Biochemist: A phenylalanine just past a short strand marks one end of this mostly helical site on 57A, a Gelderlandvirus chaperone for long tail fiber formation.

The target is: MTDKIKQLEATVTVLKARLFDLNEQFAETTNTVQSLSDLVSKIVEKIGLEVVEGQVTFEAILEKIDELTATPDDE

Our starting nanobody, numbered sequentially along its chain, is: QVQLQESGGGLVQPGGSLRLSCAASGLISRHDKVSWYRQAPGKERELVATTLNPDGSAQYADSVKGRFTISRDNAKNTVSLQMNSLKPEDTAVYYCNLNGLRGDSLSVYWGQGTQVTVSS

The predicted pose of the binder on its target:
Amino acid sequence: MTDKIKQLEATVTVLKARLFDLNEQFAETTNTVQSLSDLVSKIVEKIGLEVVEGQVTFEAILEKIDELTATPDDE
Amino acid sequence: QVQLQESGGGLVQPGGSLRLSCAASGLISRHDKVSWYRQAPGKERELVATTLNPDGSAQYADSVKGRFTISRDNAKNTVSLQMNSLKPEDTAVYYCNLNGLRGDSLSVYWGQGTQVTVSS
């Protein structure tokens, strides 16, 4: 009984340490994803693309850029 | 799909405080960027505060730095803006915004806004 409780407490301690490490990695990844989200949002704004039902696909962004960079004679 | 609803706006005297809240109807990812914007009559919408990650690190417009604090509670699915030392120039409609990359798209959601008026 007492030995099993000590084993569980040790396991909890290890799991807490692993959760801390994972949360730090997750925070680093979150910073990168949010920076990329900010960049994409600014691109959408600069090219004048309207957001439809809360979504803007990367395909729609590329299509808009193609439209903006096309010349009338090349269409 | 996420719906955002702001609350906590109202009329307050200069030097007063308000706490705005943004409740989300859908799941907010820990990767989502949640921000507060404001728009005063006749002006463009401007960024006020944004949280960059779950630990509460944030960026603020220079005009509100030291007076406003953004916080995020993922368990309650809410984001709050504590506004202290309010000035008449803080008068605006305040909007909650969520930006997140999801697969091959950008998700962008806006709340309907809540009015904040700072006047004697």

How do they meet?

Structural biologist: Every structure and binding effect here is predicted by a model, not measured. CDR1 and CDR2 meet the target helix around T30 and Q34. CDR3 covers target V40 and F58 and pairs with the backbone alongside.

Biochemist: What does the first trial, K33F/S57W/N99Q, do?

Structural biologist: Predicted binding is stronger, so this becomes the template, the design that further mutations build on. In CDR1, F33 trades lysine's salt bridge with target D38 for wider packing, on T30, V33 and Q34. In CDR2, W57 covers target A27, T30, N31 and Q34, where serine had no steady contact. In CDR3, the longer Q99 hydrogen-bonds to target S37 as well as S41. Burying more helix probably helps, but the pose shifts too, and no mutation can take sole credit.

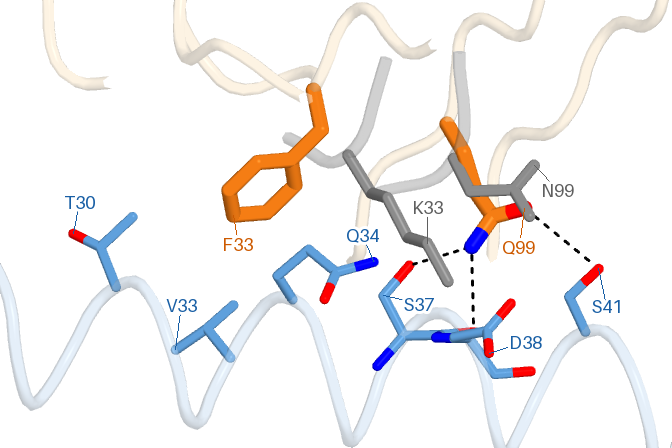
K33F/N99Q near target V33, Q34, S37 and S41, with old side chains gray, new ones orange and target residues blue. In every panel, a dashed line is a polar contact in that particular model; the discussion ignores those that don't recur across predictions.

Biochemist: And S105A/L106N, in CDR3?

Structural biologist: It ranks far lower, with no reliable pose. In the template, S105 touches target T57, and L106 lies against target V40, S41 and V56. A polar amide probably suits those valines poorly.

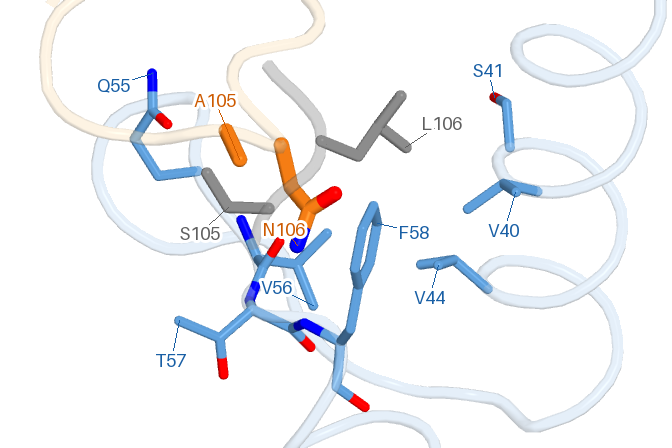
S105A/L106N laid onto the template's pose, near target V40, V56 and T57.

Biochemist: What about W57G/Q99K?

Structural biologist: Predicted binding is much weaker, and the nanobody cannot be placed confidently. Glycine removes the ring covering the helix, while lysine replaces an amide bonded to target S37 and S41 with a charge. Either could be responsible.

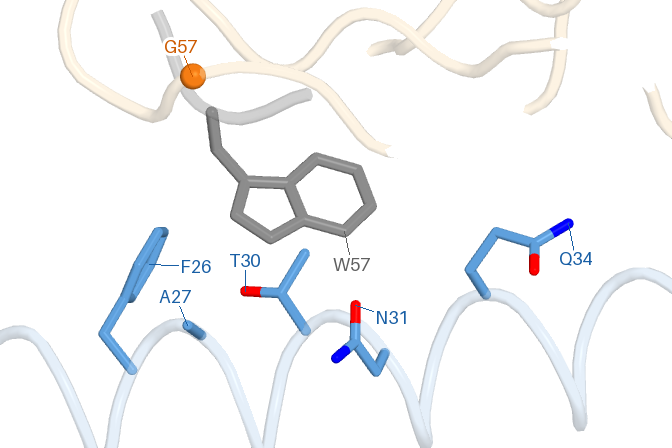
W57G laid onto the template's pose, near target A27, T30, N31 and Q34.

Biochemist: How does L106I/Y109R fare?

Structural biologist: It is predicted to be neutral, so the template stays. I106 keeps the packing on target V40 and S41 and the backbone bond to V56, suggesting another aliphatic residue fits. R109 exchanges packing on target G54 for a hydrogen bond to the E53 backbone.

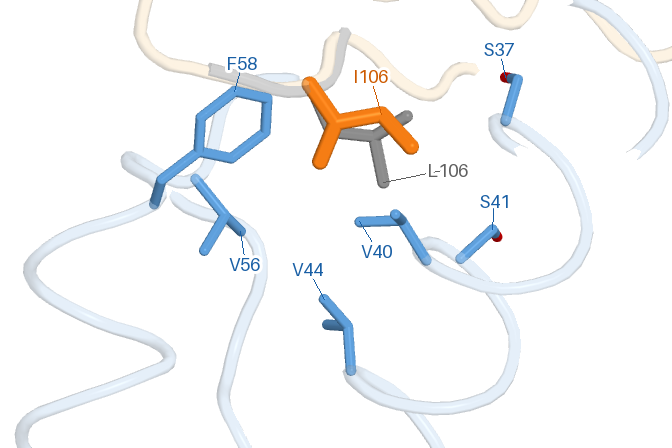
L106I beside target V40, S41 and V56.

Biochemist: And F33L/S105Y/V108T?

Structural biologist: It underperforms badly in silico, without a trustworthy pose. The binder loses its ring against target V33, gains bulk beside T57 and puts a hydroxyl where valine met V51. These effects cannot be separated.

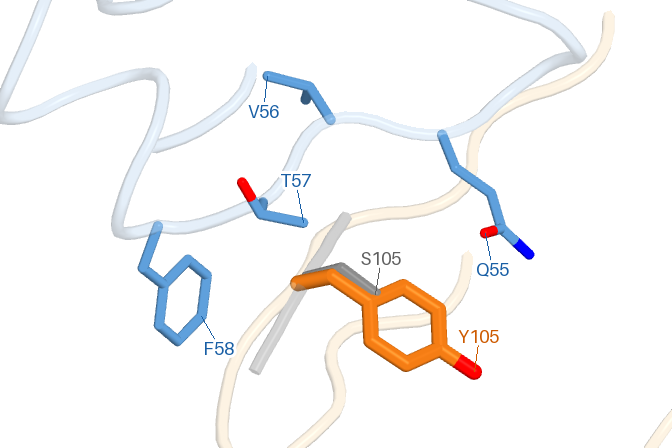
S105Y near target Q55, V56 and T57.

Biochemist: What happens with F33Y/V108I?

Structural biologist: It ranks lower. Y33 touches the same residues as phenylalanine, while I108 packs on target S41 instead of V51. Binder L101 loses target L36 and S37, and binder L106 loses its packing on V56, so CDR3 may sit less snugly.

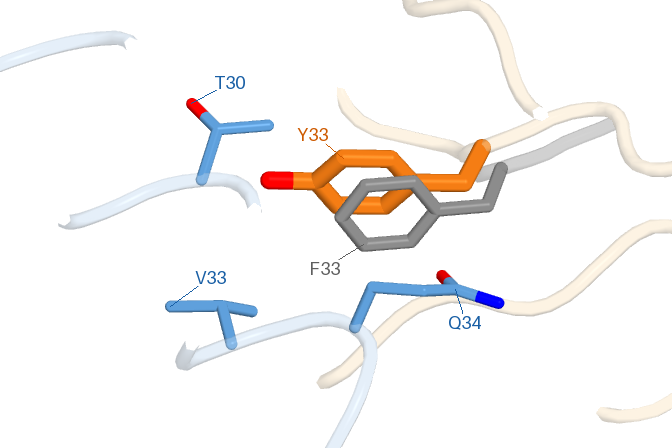
F33Y beside target T30, V33 and Q34.

Biochemist: And F33W/L101G/S105T?

Structural biologist: That is predicted to be strongly deleterious, and the pose is uncertain. Glycine deletes the CDR3 side chain that meets target L36, S37, V40 and F58, plausibly leaving a hydrophobic patch bare. Tryptophan might also crowd the helix.

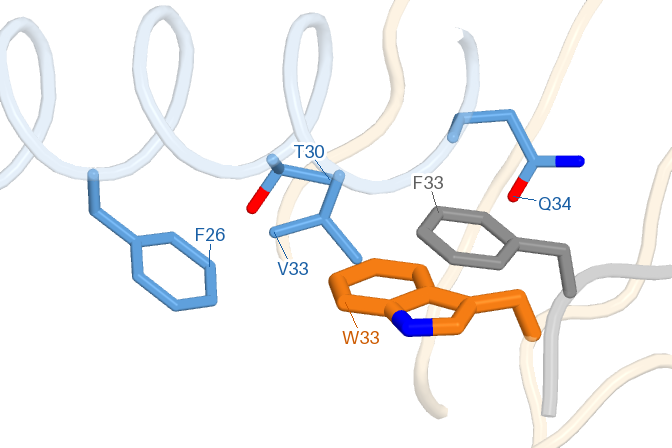
F33W near target F26, T30, V33 and Q34.

Biochemist: What of F33L/Y109N?

Structural biologist: Predicted binding is far weaker, with no dependable arrangement. Two binder rings go, one from target T30, V33 and Q34, the other from G54. F33L now features in two large losses, which is suggestive, though it never appears alone.

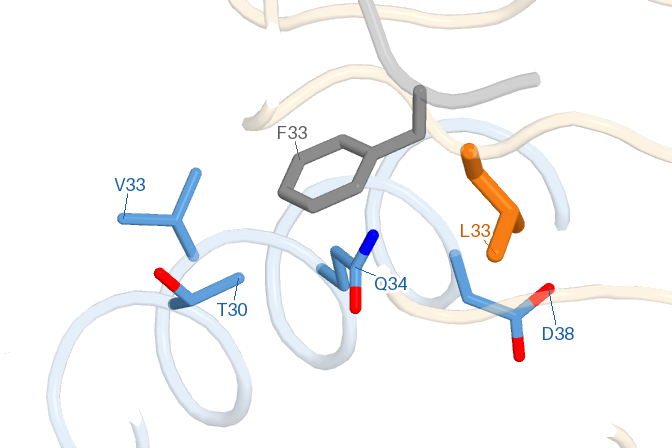
F33L beside target T30, V33 and Q34.

Biochemist: How about L101S/L106F?

Structural biologist: It is predicted to destabilize the complex greatly, leaving the pose unresolved. Both leucines normally touch target V40. Serine is probably too small and polar for that surface, and phenylalanine may be the wrong shape.

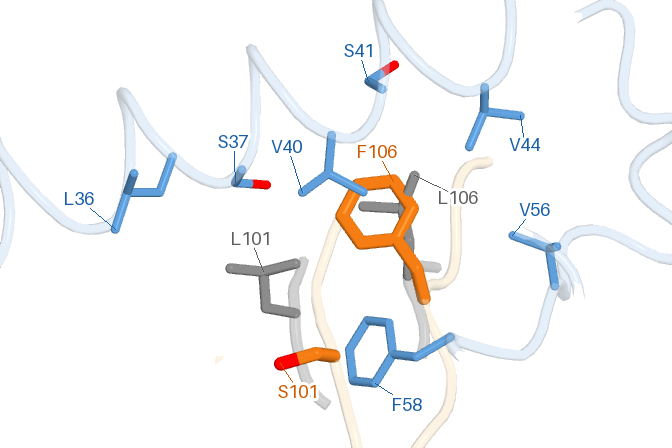
L101S/L106F near target L36, V40, V56 and F58.

Biochemist: And D55S/V108L?

Structural biologist: It outperforms the template in silico and replaces it. In CDR2, S55 drops aspartate's contact with target F26. L108, like valine, packs on target V51 and bonds to the G54 backbone. Removing a charge beside a ring or filling more space could help, but the contacts don't explain the gain.

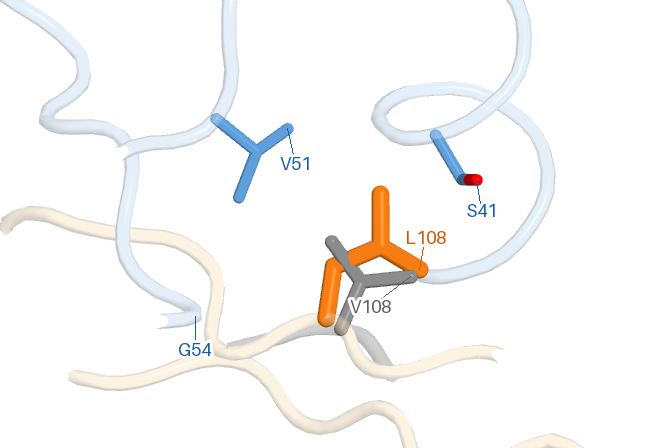
V108L near target S41, V51 and G54.

Biochemist: What does L52W/S105F do?

Structural biologist: It ranks far lower, despite added contacts. In CDR2, L52 only grazes the helix, whereas W52 rests on target T30 and V33. F105 reaches target Q55 as well as T57, but binder S107 loses its hydrogen bond to Q55. The bulk may disturb the fit.

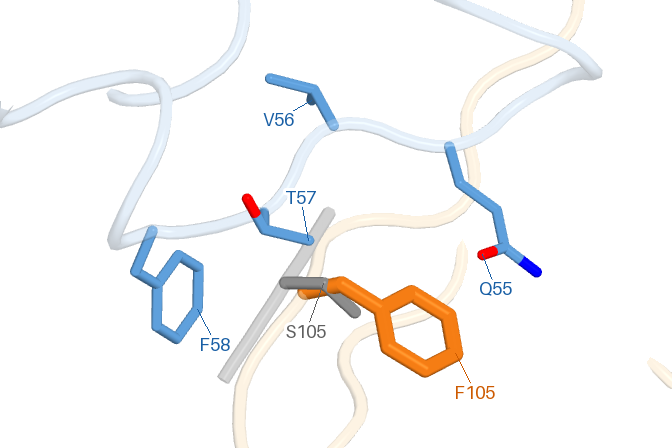
S105F beside target Q55 and T57.

Biochemist: And F33H/G100T?

Structural biologist: Predicted binding is much weaker. H33 keeps phenylalanine's partners but is more polar. T100 makes no steady contact where glycine brushed target S37, and may restrict the CDR3 backbone. Binder W57 also loses target Q34, and binder L108 loses V51.

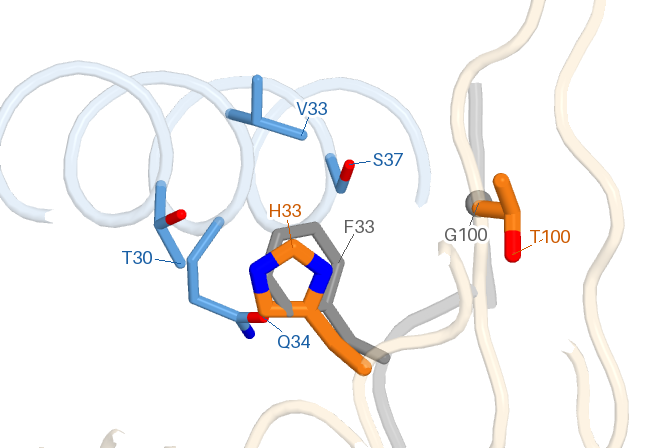
F33H/G100T near target T30, V33, Q34 and S37.

Biochemist: What about W57S/Q99N, restoring two starting residues?

Structural biologist: It is predicted to be deleterious. S57 gives up tryptophan's packing and its hydrogen bond to target N31, while N99 still reaches target S37. The pair evidently matters even with F33 present, probably through the ring's broad coverage.

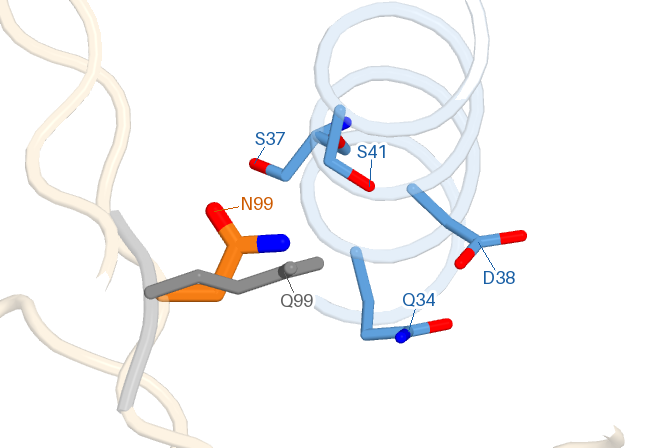
Q99N near target S37 and S41.

Biochemist: How does Q59K/S107T fare?

Structural biologist: It is predicted to stabilize the complex and becomes the template. In CDR2, Q59 hardly reaches target N31, whereas K59 hydrogen-bonds to N31 and Q34, although binder W57 loses its own N31 bond. T107 preserves the bond to target Q55. Lysine's reach toward those amides may explain the gain, but threonine's preference for extended backbone could contribute.

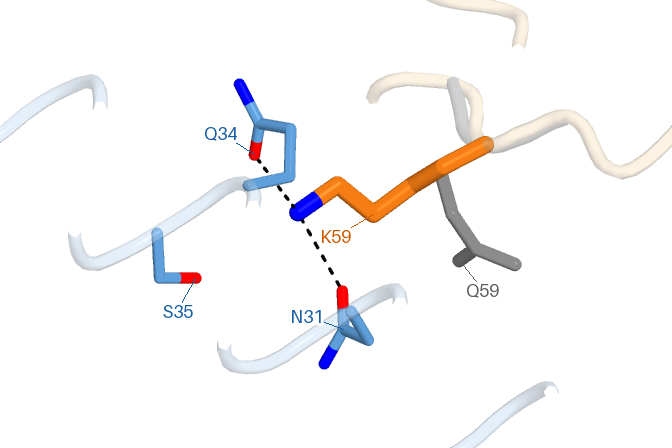
Q59K beside target N31, Q34 and S35.

Biochemist: And Q99Y/L106M?

Structural biologist: It underperforms in silico. Y99 bonds to target Q34 but gives up the hydrogen bonds to S37 and S41. M106 retains leucine's contacts and adds target S37, yet binder L101 loses target L36 and V40. The new side chains may displace that neighbor.

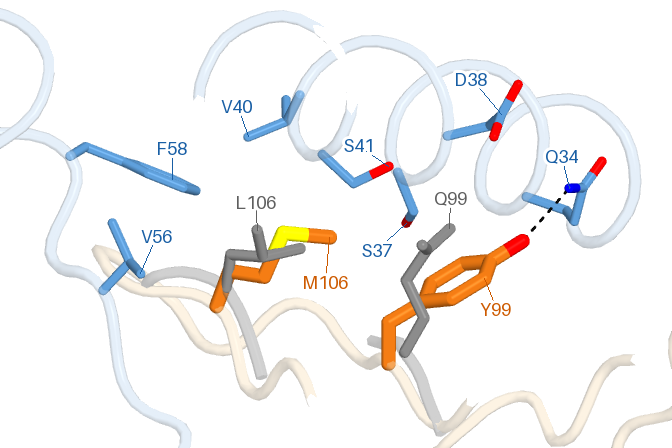
Q99Y/L106M near target Q34, S37, V40 and S41.

Biochemist: What happens with F33A/L101Y?

Structural biologist: It ranks far lower, and no convincing pose emerges. Alanine should cover little of target T30, V33 and Q34, and tyrosine may be too large or polar for the patch by target L36 and F58.

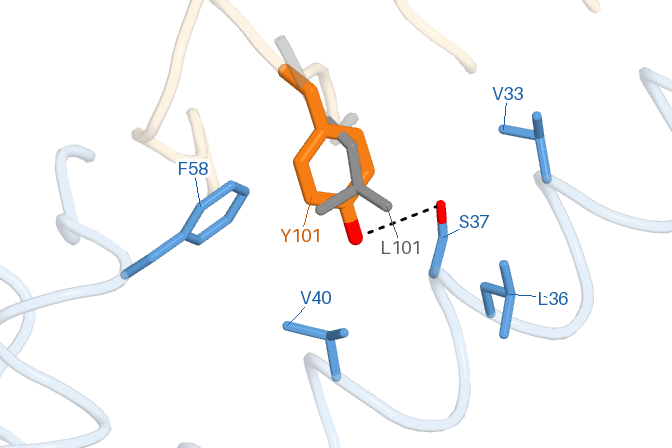
L101Y near target L36, V40 and F58.

Biochemist: And H31N/A58T?

Structural biologist: Predicted binding is essentially unchanged, and the template stays. These CDR1 and CDR2 positions have no steady target contact before or after, which probably explains the tolerance, although some contacts shift elsewhere.

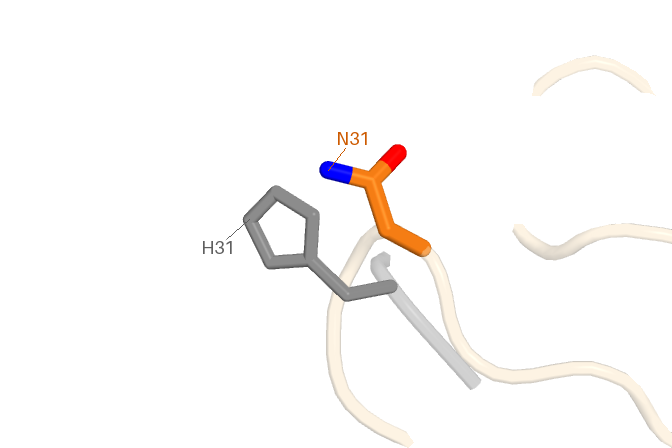
H31N, with no target residue close enough to be drawn.

Biochemist: What about R30P/R102G/S105T?

Structural biologist: It ranks about the same and is not kept. Neither the arginines nor their replacements engage the target steadily, and T105 touches target Q55 instead of T57. That points toward F33W or L101G in the earlier trial containing S105T.

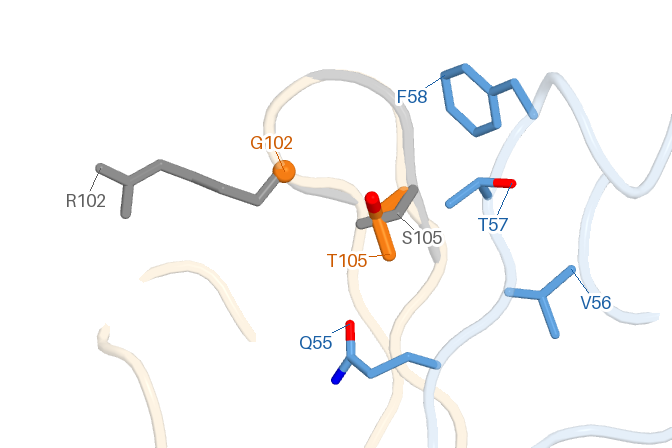
R102G/S105T with target Q55, V56, T57 and F58.

Biochemist: Which design comes out best overall?

Structural biologist: The one carrying K33F/D55S/S57W/Q59K/N99Q/S107T/V108L. It ranks far higher than the start, with moderate confidence in its predicted interface.

Its sequence is: QVQLQESGGGLVQPGGSLRLSCAASGLISRHDFVSWYRQAPGKERELVATTLNPSGWAKYADSVKGRFTISRDNAKNTVSLQMNSLKPEDTAVYYCNLQGLRGDSLTLYWGQGTQVTVSS

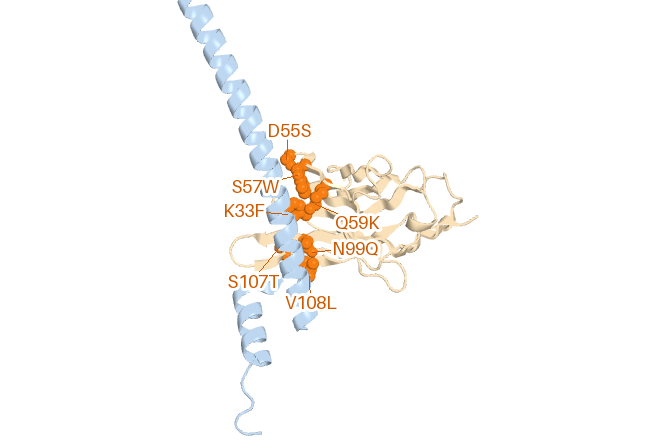
The final complex, with the target pale blue, the binder pale orange and side chains that differ from the start as orange spheres.

Biochemist: So what does this target want from a binder?

Structural biologist: Along the helix from target A27 to Q34, the predictions favor aromatic cover from binder F33 and W57, with K59 donating hydrogen bonds. Farther along, they favor an amide, Q99, against the target's serines, and aliphatic side chains at binder 101, 106 and 108 over target L36, V40, V51 and F58. CDR3 should keep its backbone pairing with target G54, V56 and F58, with small hydroxyl residues at binder 105 and 107. Framework Y37 and R45 add polar contacts to target D38 and E45.

Designs rank lower when they replace binder F33, W57 or L101, put asparagine at 106, or add aromatic bulk at 52, 99, 105 or 106. Because the mutations all come in groups, each preference remains an inference.